Sequence edits in a nanobody designed against a Chloroflexota toxin-antitoxin protein

The target is the cytotoxic translational repressor of a toxin-antitoxin stability system from a Chloroflexota bacterium.

Target sequence: MPSTLQKKDQLRVSTNIEGTPVCIARDAKPERIIRIYQQWHGPTEAHCDSGRTYYKIRTSKGIVCDIYREDMSQTWHIGQIYS

Starting nanobody, numbered sequentially along the chain: EVQLLESGGGLVQAGDSLRLSCAASGRTSSLQNVGWFRQAPGKEREFVAAIDLLVGLTYYADSVKGRFTISRDNAKNTVYLQMNSLKPEDTAIYYCAAGPINRGTIRNFIENPAYWGQGTQVTVSS

Computed backbone of the complex, before any changes:
């Protein structure tokens, strides 16, 4: 049987004027970002040709995770979830 | 496809107030940012104010902070710009603009909005 590709989680992100993320929403309910632990640039996956800007964050609901923006497309995604 | 229709412009005296409206139609659920830009004669178009529809965050150019307020009515798909304490320097064509969810950072919106209205003239006499 052909495998079904799983759709990646869509991430909506609001930023301040400097481009720093301040809120995220994975579904209908937004969460404030209450702390950013790290920011870094990383390589894309092996087949990608653009960089990513990563943020390790804690949300108002206590979730700790990475989020990243594809630098070329400016779309946002969830990376590693720690909590 | 999104269409934006501005209204509320006109001629007023310095110190007066005006409220601009921007009614959005079409695929409005795809929008994350809606805002206002203005262009005075002989000048480049400049950012005025924006609202992020995800959480209601608002952003203002320094020249209008404290005098202008942007707000929304989600039920009517309408964004408003309340302009108080108007000055002759505020004379311009005011444009509504909107940006989609997929590239919805406020910086991207301010630099290159995807959708534009036709503009409405605001003239402030001394």
């Amino acid at each position: 049987m052909p495998s079904t590709l799983q759709k990646k989680d869509q991430l909506r992100v609001s930023t301040n004027i400097e481009g720093t993320p301040v809120c995220i929403a994975r579904d209908a309910k937004p969460e404030r970002i209450i702390r950013i632990y790290q920011q870094w640039h990383g390589p894309t996956e092996a087949h990608c040709d653009s960089g990513r800007t990563y943020y390790k964050i804690r949300t108002s609901k206590g979730i700790v995770c990475d989020i990243y923006r594809e630098d070329m497309s400016q779309t946002w995604h969830i990376g590693q979830i720690y909590s | 496809e999104v269409q934006l229709l501005e209204s509320g412009g006109g001629l007023v005296q310095a110190g007066d107030s005006l409220r601009l409206s921007c009614a959005a139609s079409g695929r409005t659920s795809s929008l994350q940012n809606v805002g206002w830009f203005r262009q005075a004669p002989g000048k480049e178009r400049e950012f005025v104010a924006a609202i992020d529809l995800l959480v209601g965050l608002t952003y203002y150019a320094d020249s209008v902070k404290g005098r202008f307020t942007i707000s929304r009515d989600n039920a009517k798909n309408t964004v408003y710009l309340q302009m108080n304490s108007l000055k002759p320097e505020d004379t311009a064509i005011y444009y509504c603009a909107a940006g989609p969810i997929n590239r919805g950072t406020i910086r991207n919106f301010i630099e290159n909005p995807a959708y534009w209205g036709q503009g409405t003239q605001v003239t402030v006499s001394s």

All structures and binding outcomes here are computed predictions, and none comes from an assay.

The first trial makes Asp52Asn in CDR2, and the predicted interaction loses strength against the parent sequence, the best design so far. Asp52 hydrogen bonds to target Ser14, whereas the variant has no reliable bound pose. Asparagine is similar in size but neutral, so the carboxylate may be the better partner for the serine hydroxyl.

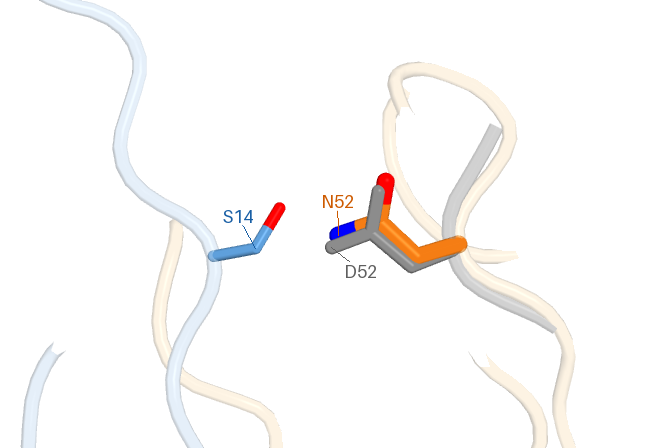
Asp52Asn near target Ser14, overlaid on the parent pose, with the old side chain gray, the new one orange and target residues blue. Here and below, any dashes link polar atoms that lie close in one sampled model; the text follows the consensus of the predictions, so the two can differ.

The Leu54Ile variant, also in CDR2, is predicted to bind worse than the parent sequence. Leu54 lies against target Arg12, Ala25 and Pro30, but with isoleucine the complex cannot be modelled with confidence. Both residues are hydrophobic, which suggests that branching closer to the backbone suits this patch poorly.

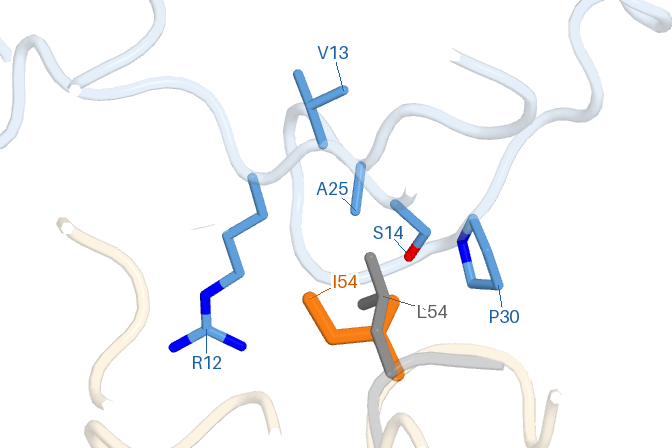
Leu54Ile with target Arg12, Ala25 and Pro30.

Under Ile110Leu in CDR3, the modelled interface becomes neither stronger nor weaker. Isoleucine only grazes target Ile17, while leucine packs against it, and binder Arg107 gains contact with target Gly19. These additions bring no clear benefit, and Ile110 stays.

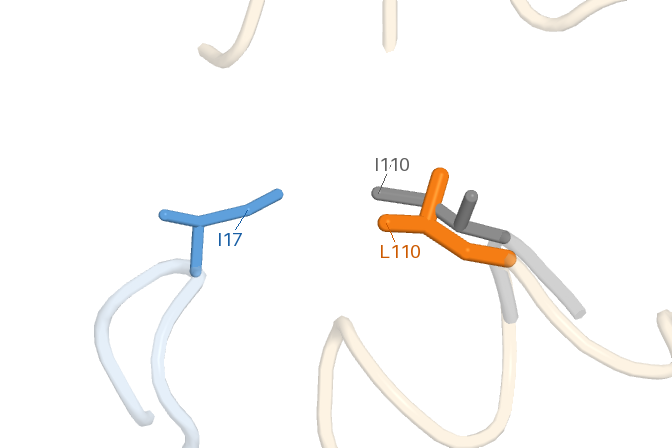
Ile110Leu beside target Ile17.

Leu31Ile in CDR1 leaves the predicted stability of the complex about unchanged. Either side chain makes only marginal contact with target Arg12. In CDR3, Asn102 and Gly104 reach target Thr75 and Trp76, respectively, while Asn108 stops packing against target Gln74. The edit is not retained.

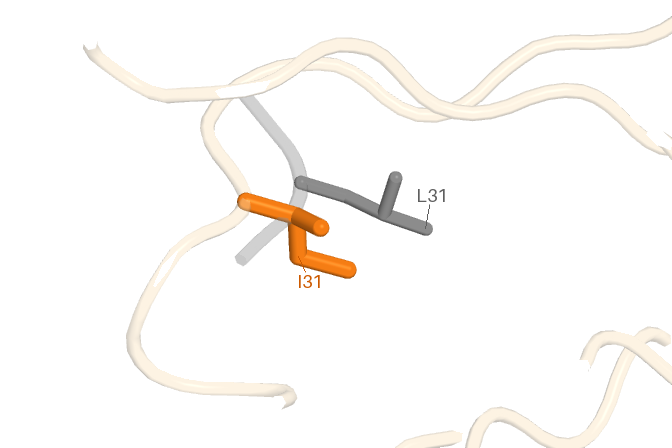
Leu31Ile, with no target residue close enough to be drawn.

With Asn108Arg in CDR3, the predicted interaction gains strength over the parent sequence. Arginine gives up asparagine's hydrogen bond to target Gln74 but still packs against that residue. Binder Asn102 now meets target Thr75, and the binder's Gly104 backbone hydrogen bonds to target Gln74 and Trp76. The benefit may therefore come from a better seated loop. This variant becomes the parent sequence.

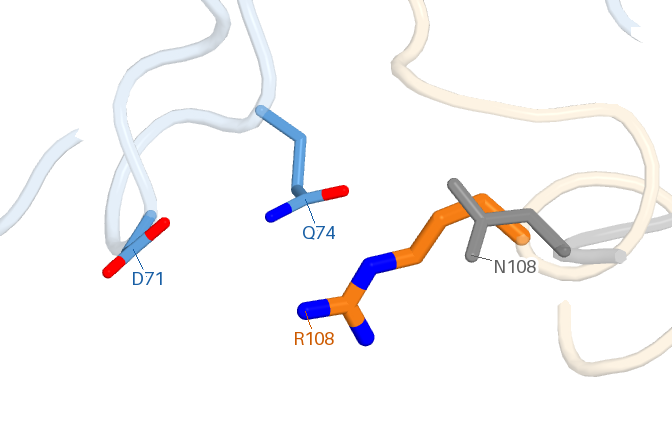
Asn108Arg with target Asp71 and Gln74.

The next trial combines Gln32Lys/Leu57Asn/Ile106Asn, and its computed binding is far worse, with no dependable pose. In the parent sequence, Gln32 hydrogen bonds to the backbone of target Val13, and Leu57 is peripheral. Ile106 covers target Ile17 and bonds through its backbone to target Thr15. Loss of that hydrophobic pairing is a plausible cause, but the edits cannot be separated.

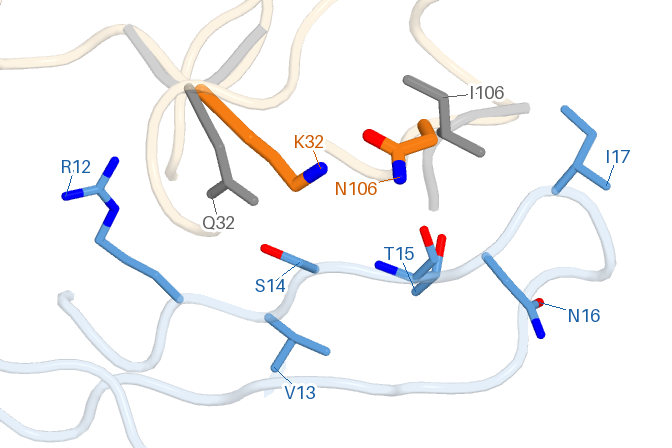
Ile106Asn and Gln32Lys overlaid on the parent pose, with target Arg12 through Ile17.

Leu54Phe is expected to weaken the interface. The ring keeps leucine's contacts with target Arg12, Ala25 and Pro30 and adds Ile24, while binder Gln32 gains a hydrogen bond to target Arg12. However, binder Asn102 and Gly104 lose their contacts with target Gln74, Thr75 and Trp76. The extra bulk may shift the nanobody at the expense of CDR3.

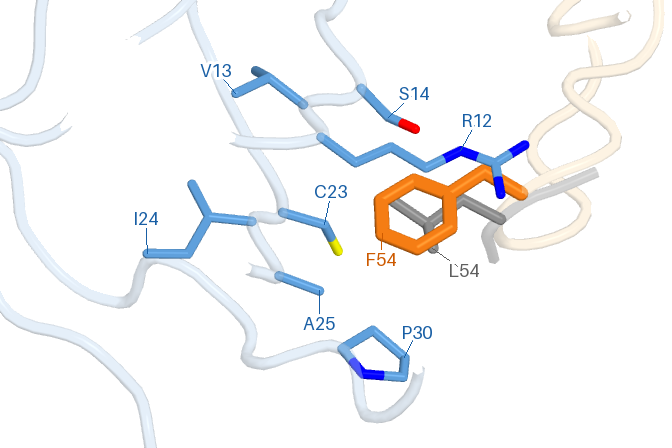
Leu54Phe among target Arg12, Ile24, Ala25 and Pro30.

Asp52Glu is predicted to destabilize the complex. Glutamate preserves the charge of the aspartate that bonds to target Ser14, yet no convincing pose emerges. Taken with the asparagine result, this suggests that the site needs both a carboxylate and a short side chain.

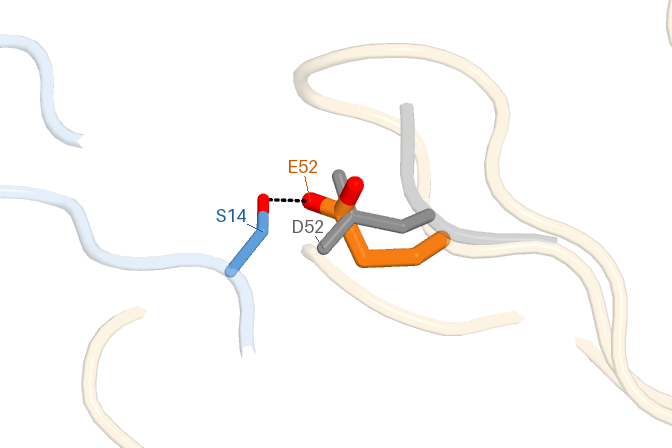
Asp52Glu beside target Ser14.

The modelled interaction of the Ser29Glu/Leu57Asp/Ile106Ser variant loses a great deal of strength, and its placement is uncertain. Ser29 has no persistent target contact in the parent sequence, and Leu57 only brushes target Ser14, Thr15 and Val22. Replacing Ile106 with a small polar residue would remove the nonpolar partner of target Ile17, although the new negative charges may also contribute.

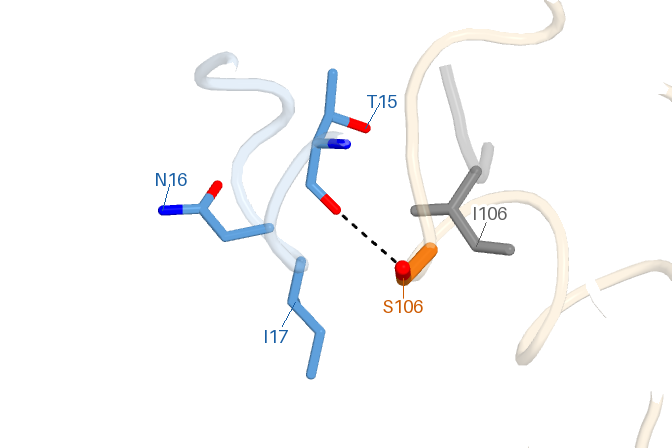
Ile106Ser with target Thr15, Asn16 and Ile17.

For Val55Ser in CDR2, predicted binding is worse than that of the parent sequence. Valine packs against target Cys23 and Pro30, whereas serine only skims Ser14 and Cys23. Binder Leu54 trades target Ala25 for Val13 and Cys23, and binder Gly104 loses its bond to target Trp76. Nonpolar bulk at position 55 appears to help hold the binder in place.

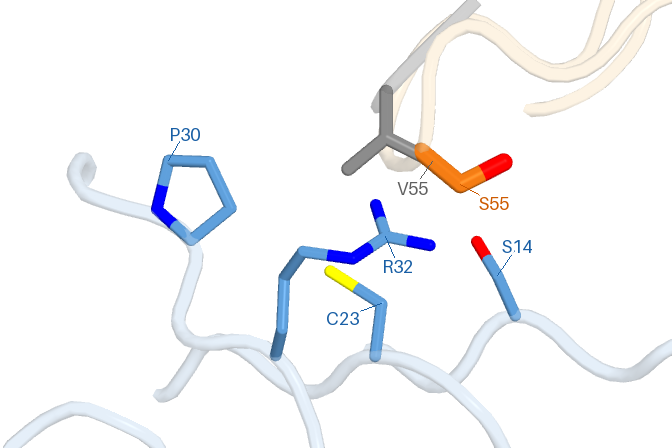
Val55Ser with target Ser14, Cys23, Pro30 and Arg32.

Under Ile101Trp/Gly104Glu/Thr105Leu, all in CDR3, the computed interface becomes weaker. Tryptophan keeps isoleucine's contact with target Arg12 and adds Gln10, but glutamate loses glycine's backbone bonds to target Gln74 and Trp76. Thr105 packs against target Thr15, Gly19 and Arg69, while leucine only grazes Thr15. Binder Ile106 also loses its bond to target Thr15. The larger residues may together unseat the loop.

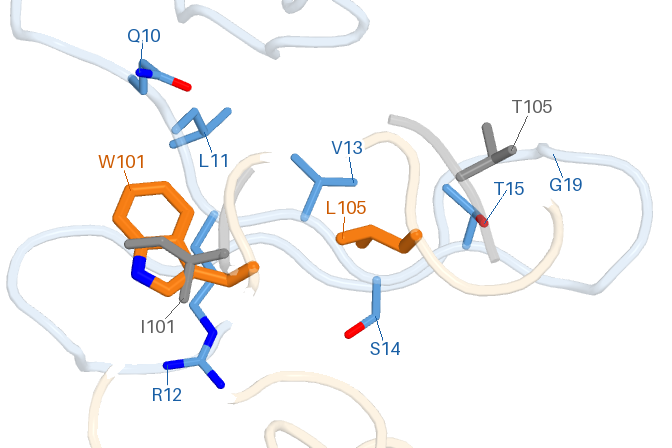
Thr105Leu and Ile101Trp with target Gln10, Arg12, Thr15 and Gly19.

Arg27Thr/Ile101Thr/Arg108Tyr is predicted to stabilize the complex greatly. Position 27 in CDR1 has no steady contact before or after, while Thr101 and Tyr108 preserve packing against target Arg12 and Gln74, respectively. Binder Asn102 gains a backbone-to-backbone hydrogen bond with target Trp76, and binder Gln32 and Val55 both engage target Ser14. Other contacts lapse, including those of binder Val55 with target Pro30 and binder Gly104 with target Gln74. The contacts do not fully explain so large a gain, and no single edit can be credited. All three are carried forward in the new parent sequence.

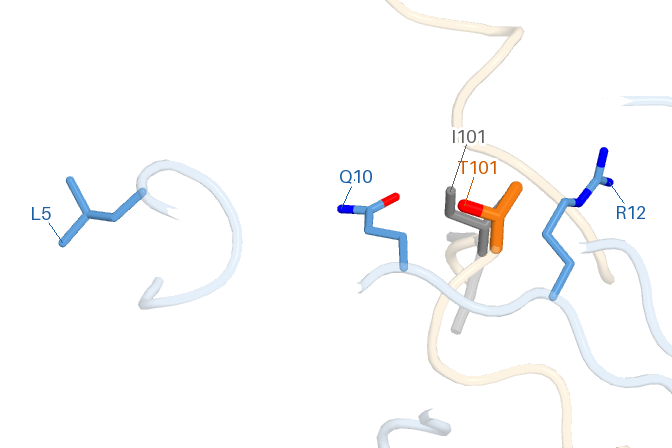
Ile101Thr with target Leu5, Gln10 and Arg12.

With Asp52Tyr/Leu54Glu/Tyr108Ser, the predicted interaction loses much of its strength, and no reliable pose remains. The edits remove the carboxylate that bonds to target Ser14, place a charge by target Ala25 and Pro30, and delete the ring resting on target Gln74. Their separate effects are unresolved, though the result agrees with the earlier sensitivity of positions 52 and 54.

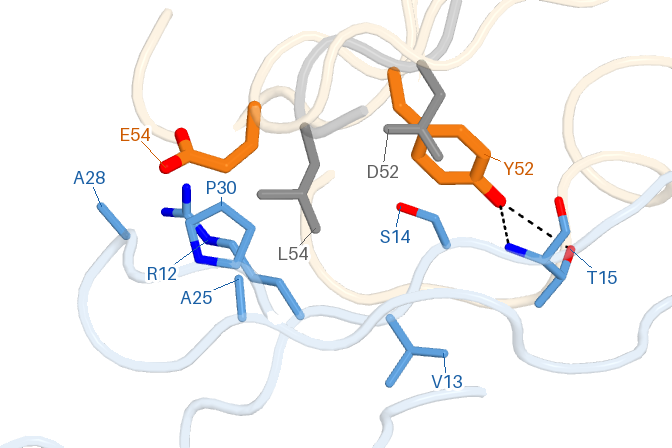
Leu54Glu and Asp52Tyr with target Arg12, Ser14, Ala25 and Pro30.

The Asn102Glu/Arg103Leu/Tyr108Leu variant is computed to bind far worse than the parent sequence. Glu102 lacks asparagine's backbone bond to target Trp76 and only brushes Gln10. Leu103 loses arginine's hydrogen bond to the target Ser73 backbone and its packing against Thr75. Leu108 still meets target Gln74, but binder Thr105 and Ile106 lose their bonds to target Trp76 and Thr15, respectively, suggesting a broad loosening of CDR3.

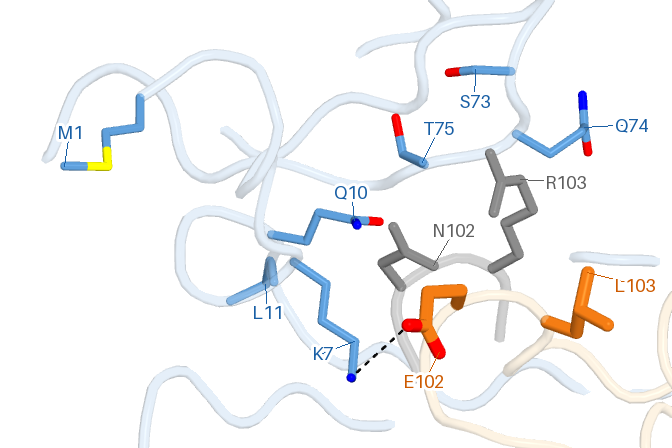
Asn102Glu and Arg103Leu with target Gln10, Ser73, Gln74 and Thr75.

Under Leu31Glu/Thr101Arg/Arg103Thr, the modelled interface becomes much weaker. Glu31 loses leucine's slight contact with target Arg12, and Arg101 makes less contact with that residue than threonine does, possibly because like charges repel. Thr103 packs against target Gln74 instead of reaching Ser73 and Thr75, and binder Asn102 loses its bond to target Trp76. Any of the edits could contribute.

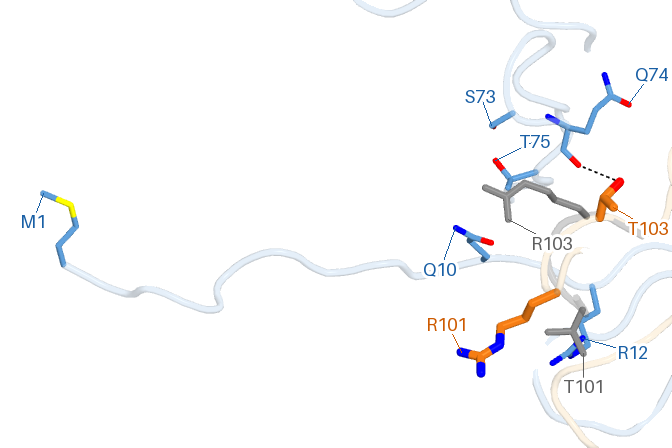
Arg103Thr and Thr101Arg with target Arg12, Ser73, Gln74 and Thr75.

Arg103His alone is expected to destabilize the complex. Histidine retains the hydrogen bond to the target Ser73 backbone and the packing against Thr75, and adds contact with Gln74. However, the backbone bond between binder Asn102 and target Trp76 disappears, as in both other variants that replace Arg103. Arginine's length and flexibility may allow both bonds to form at once.

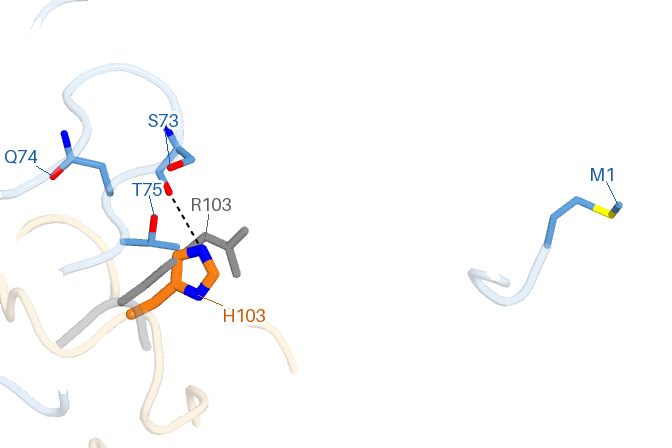
Arg103His with target Ser73, Gln74 and Thr75.

The predicted interaction of the Ile106Arg variant falls far below that of the parent sequence, and its pose cannot be assigned with confidence. Isoleucine packs against target Ile17 while its backbone bonds to target Thr15. A long, charged side chain probably suits this nonpolar contact poorly. This single edit shows that changing position 106 is enough to disrupt the modelled complex.

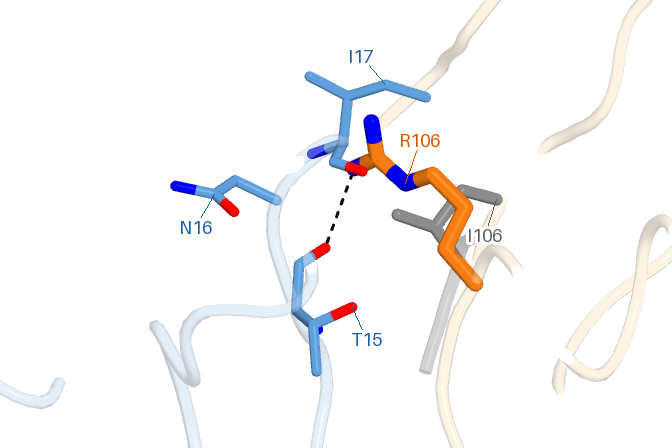
Ile106Arg with target Thr15, Asn16 and Ile17.

The best design overall carries Arg27Thr/Ile101Thr/Asn108Tyr relative to the start. It has a confidently modelled interface and is predicted to bind far better than the starting nanobody.

Final sequence: EVQLLESGGGLVQAGDSLRLSCAASGTTSSLQNVGWFRQAPGKEREFVAAIDLLVGLTYYADSVKGRFTISRDNAKNTVYLQMNSLKPEDTAIYYCAAGPTNRGTIRYFIENPAYWGQGTQVTVSS

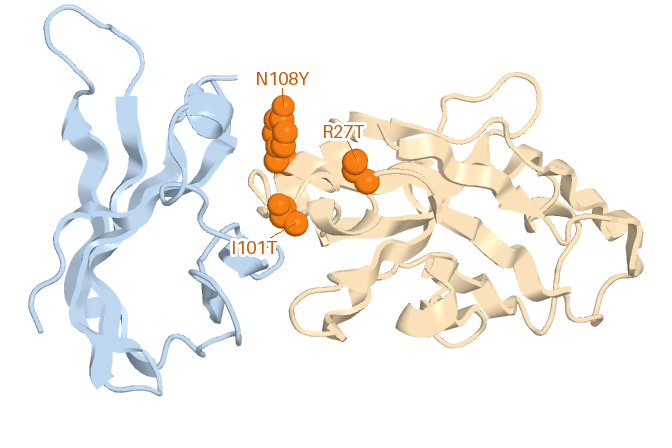
The final complex, with the target pale blue, the binder pale orange and side chains that differ from the start as orange spheres.

The predictions favor a binder that engages both the target stretch from Arg12 to Ile17 and the segment from Ser73 to Trp76. Along the first, they favor a short carboxylate at binder position 52 for target Ser14, leucine at 54 over target Arg12, Ala25 and Pro30, a nonpolar valine at 55 by target Cys23, and hydrophobic isoleucine at 106 against target Ile17. Binder Gln32, Tyr59 and Arg107 add hydrogen bonds to the target backbone. Along the second, they favor arginine at 103 and a CDR3 shape that lets Asn102 and Thr105 bond to target Trp76. Thr101 against target Arg12 and Tyr108 against target Gln74 belong to the best combination, although their separate value is unknown.

The predictions argue against even conservative replacements at binder positions 52 and 54, against polar or charged residues at 106, and against replacing Arg103. Positions 31 and 110 tolerate a leucine-isoleucine exchange without clear gain. Added local contact is a poor guide when it costs CDR3 its backbone hydrogen bonds to the target.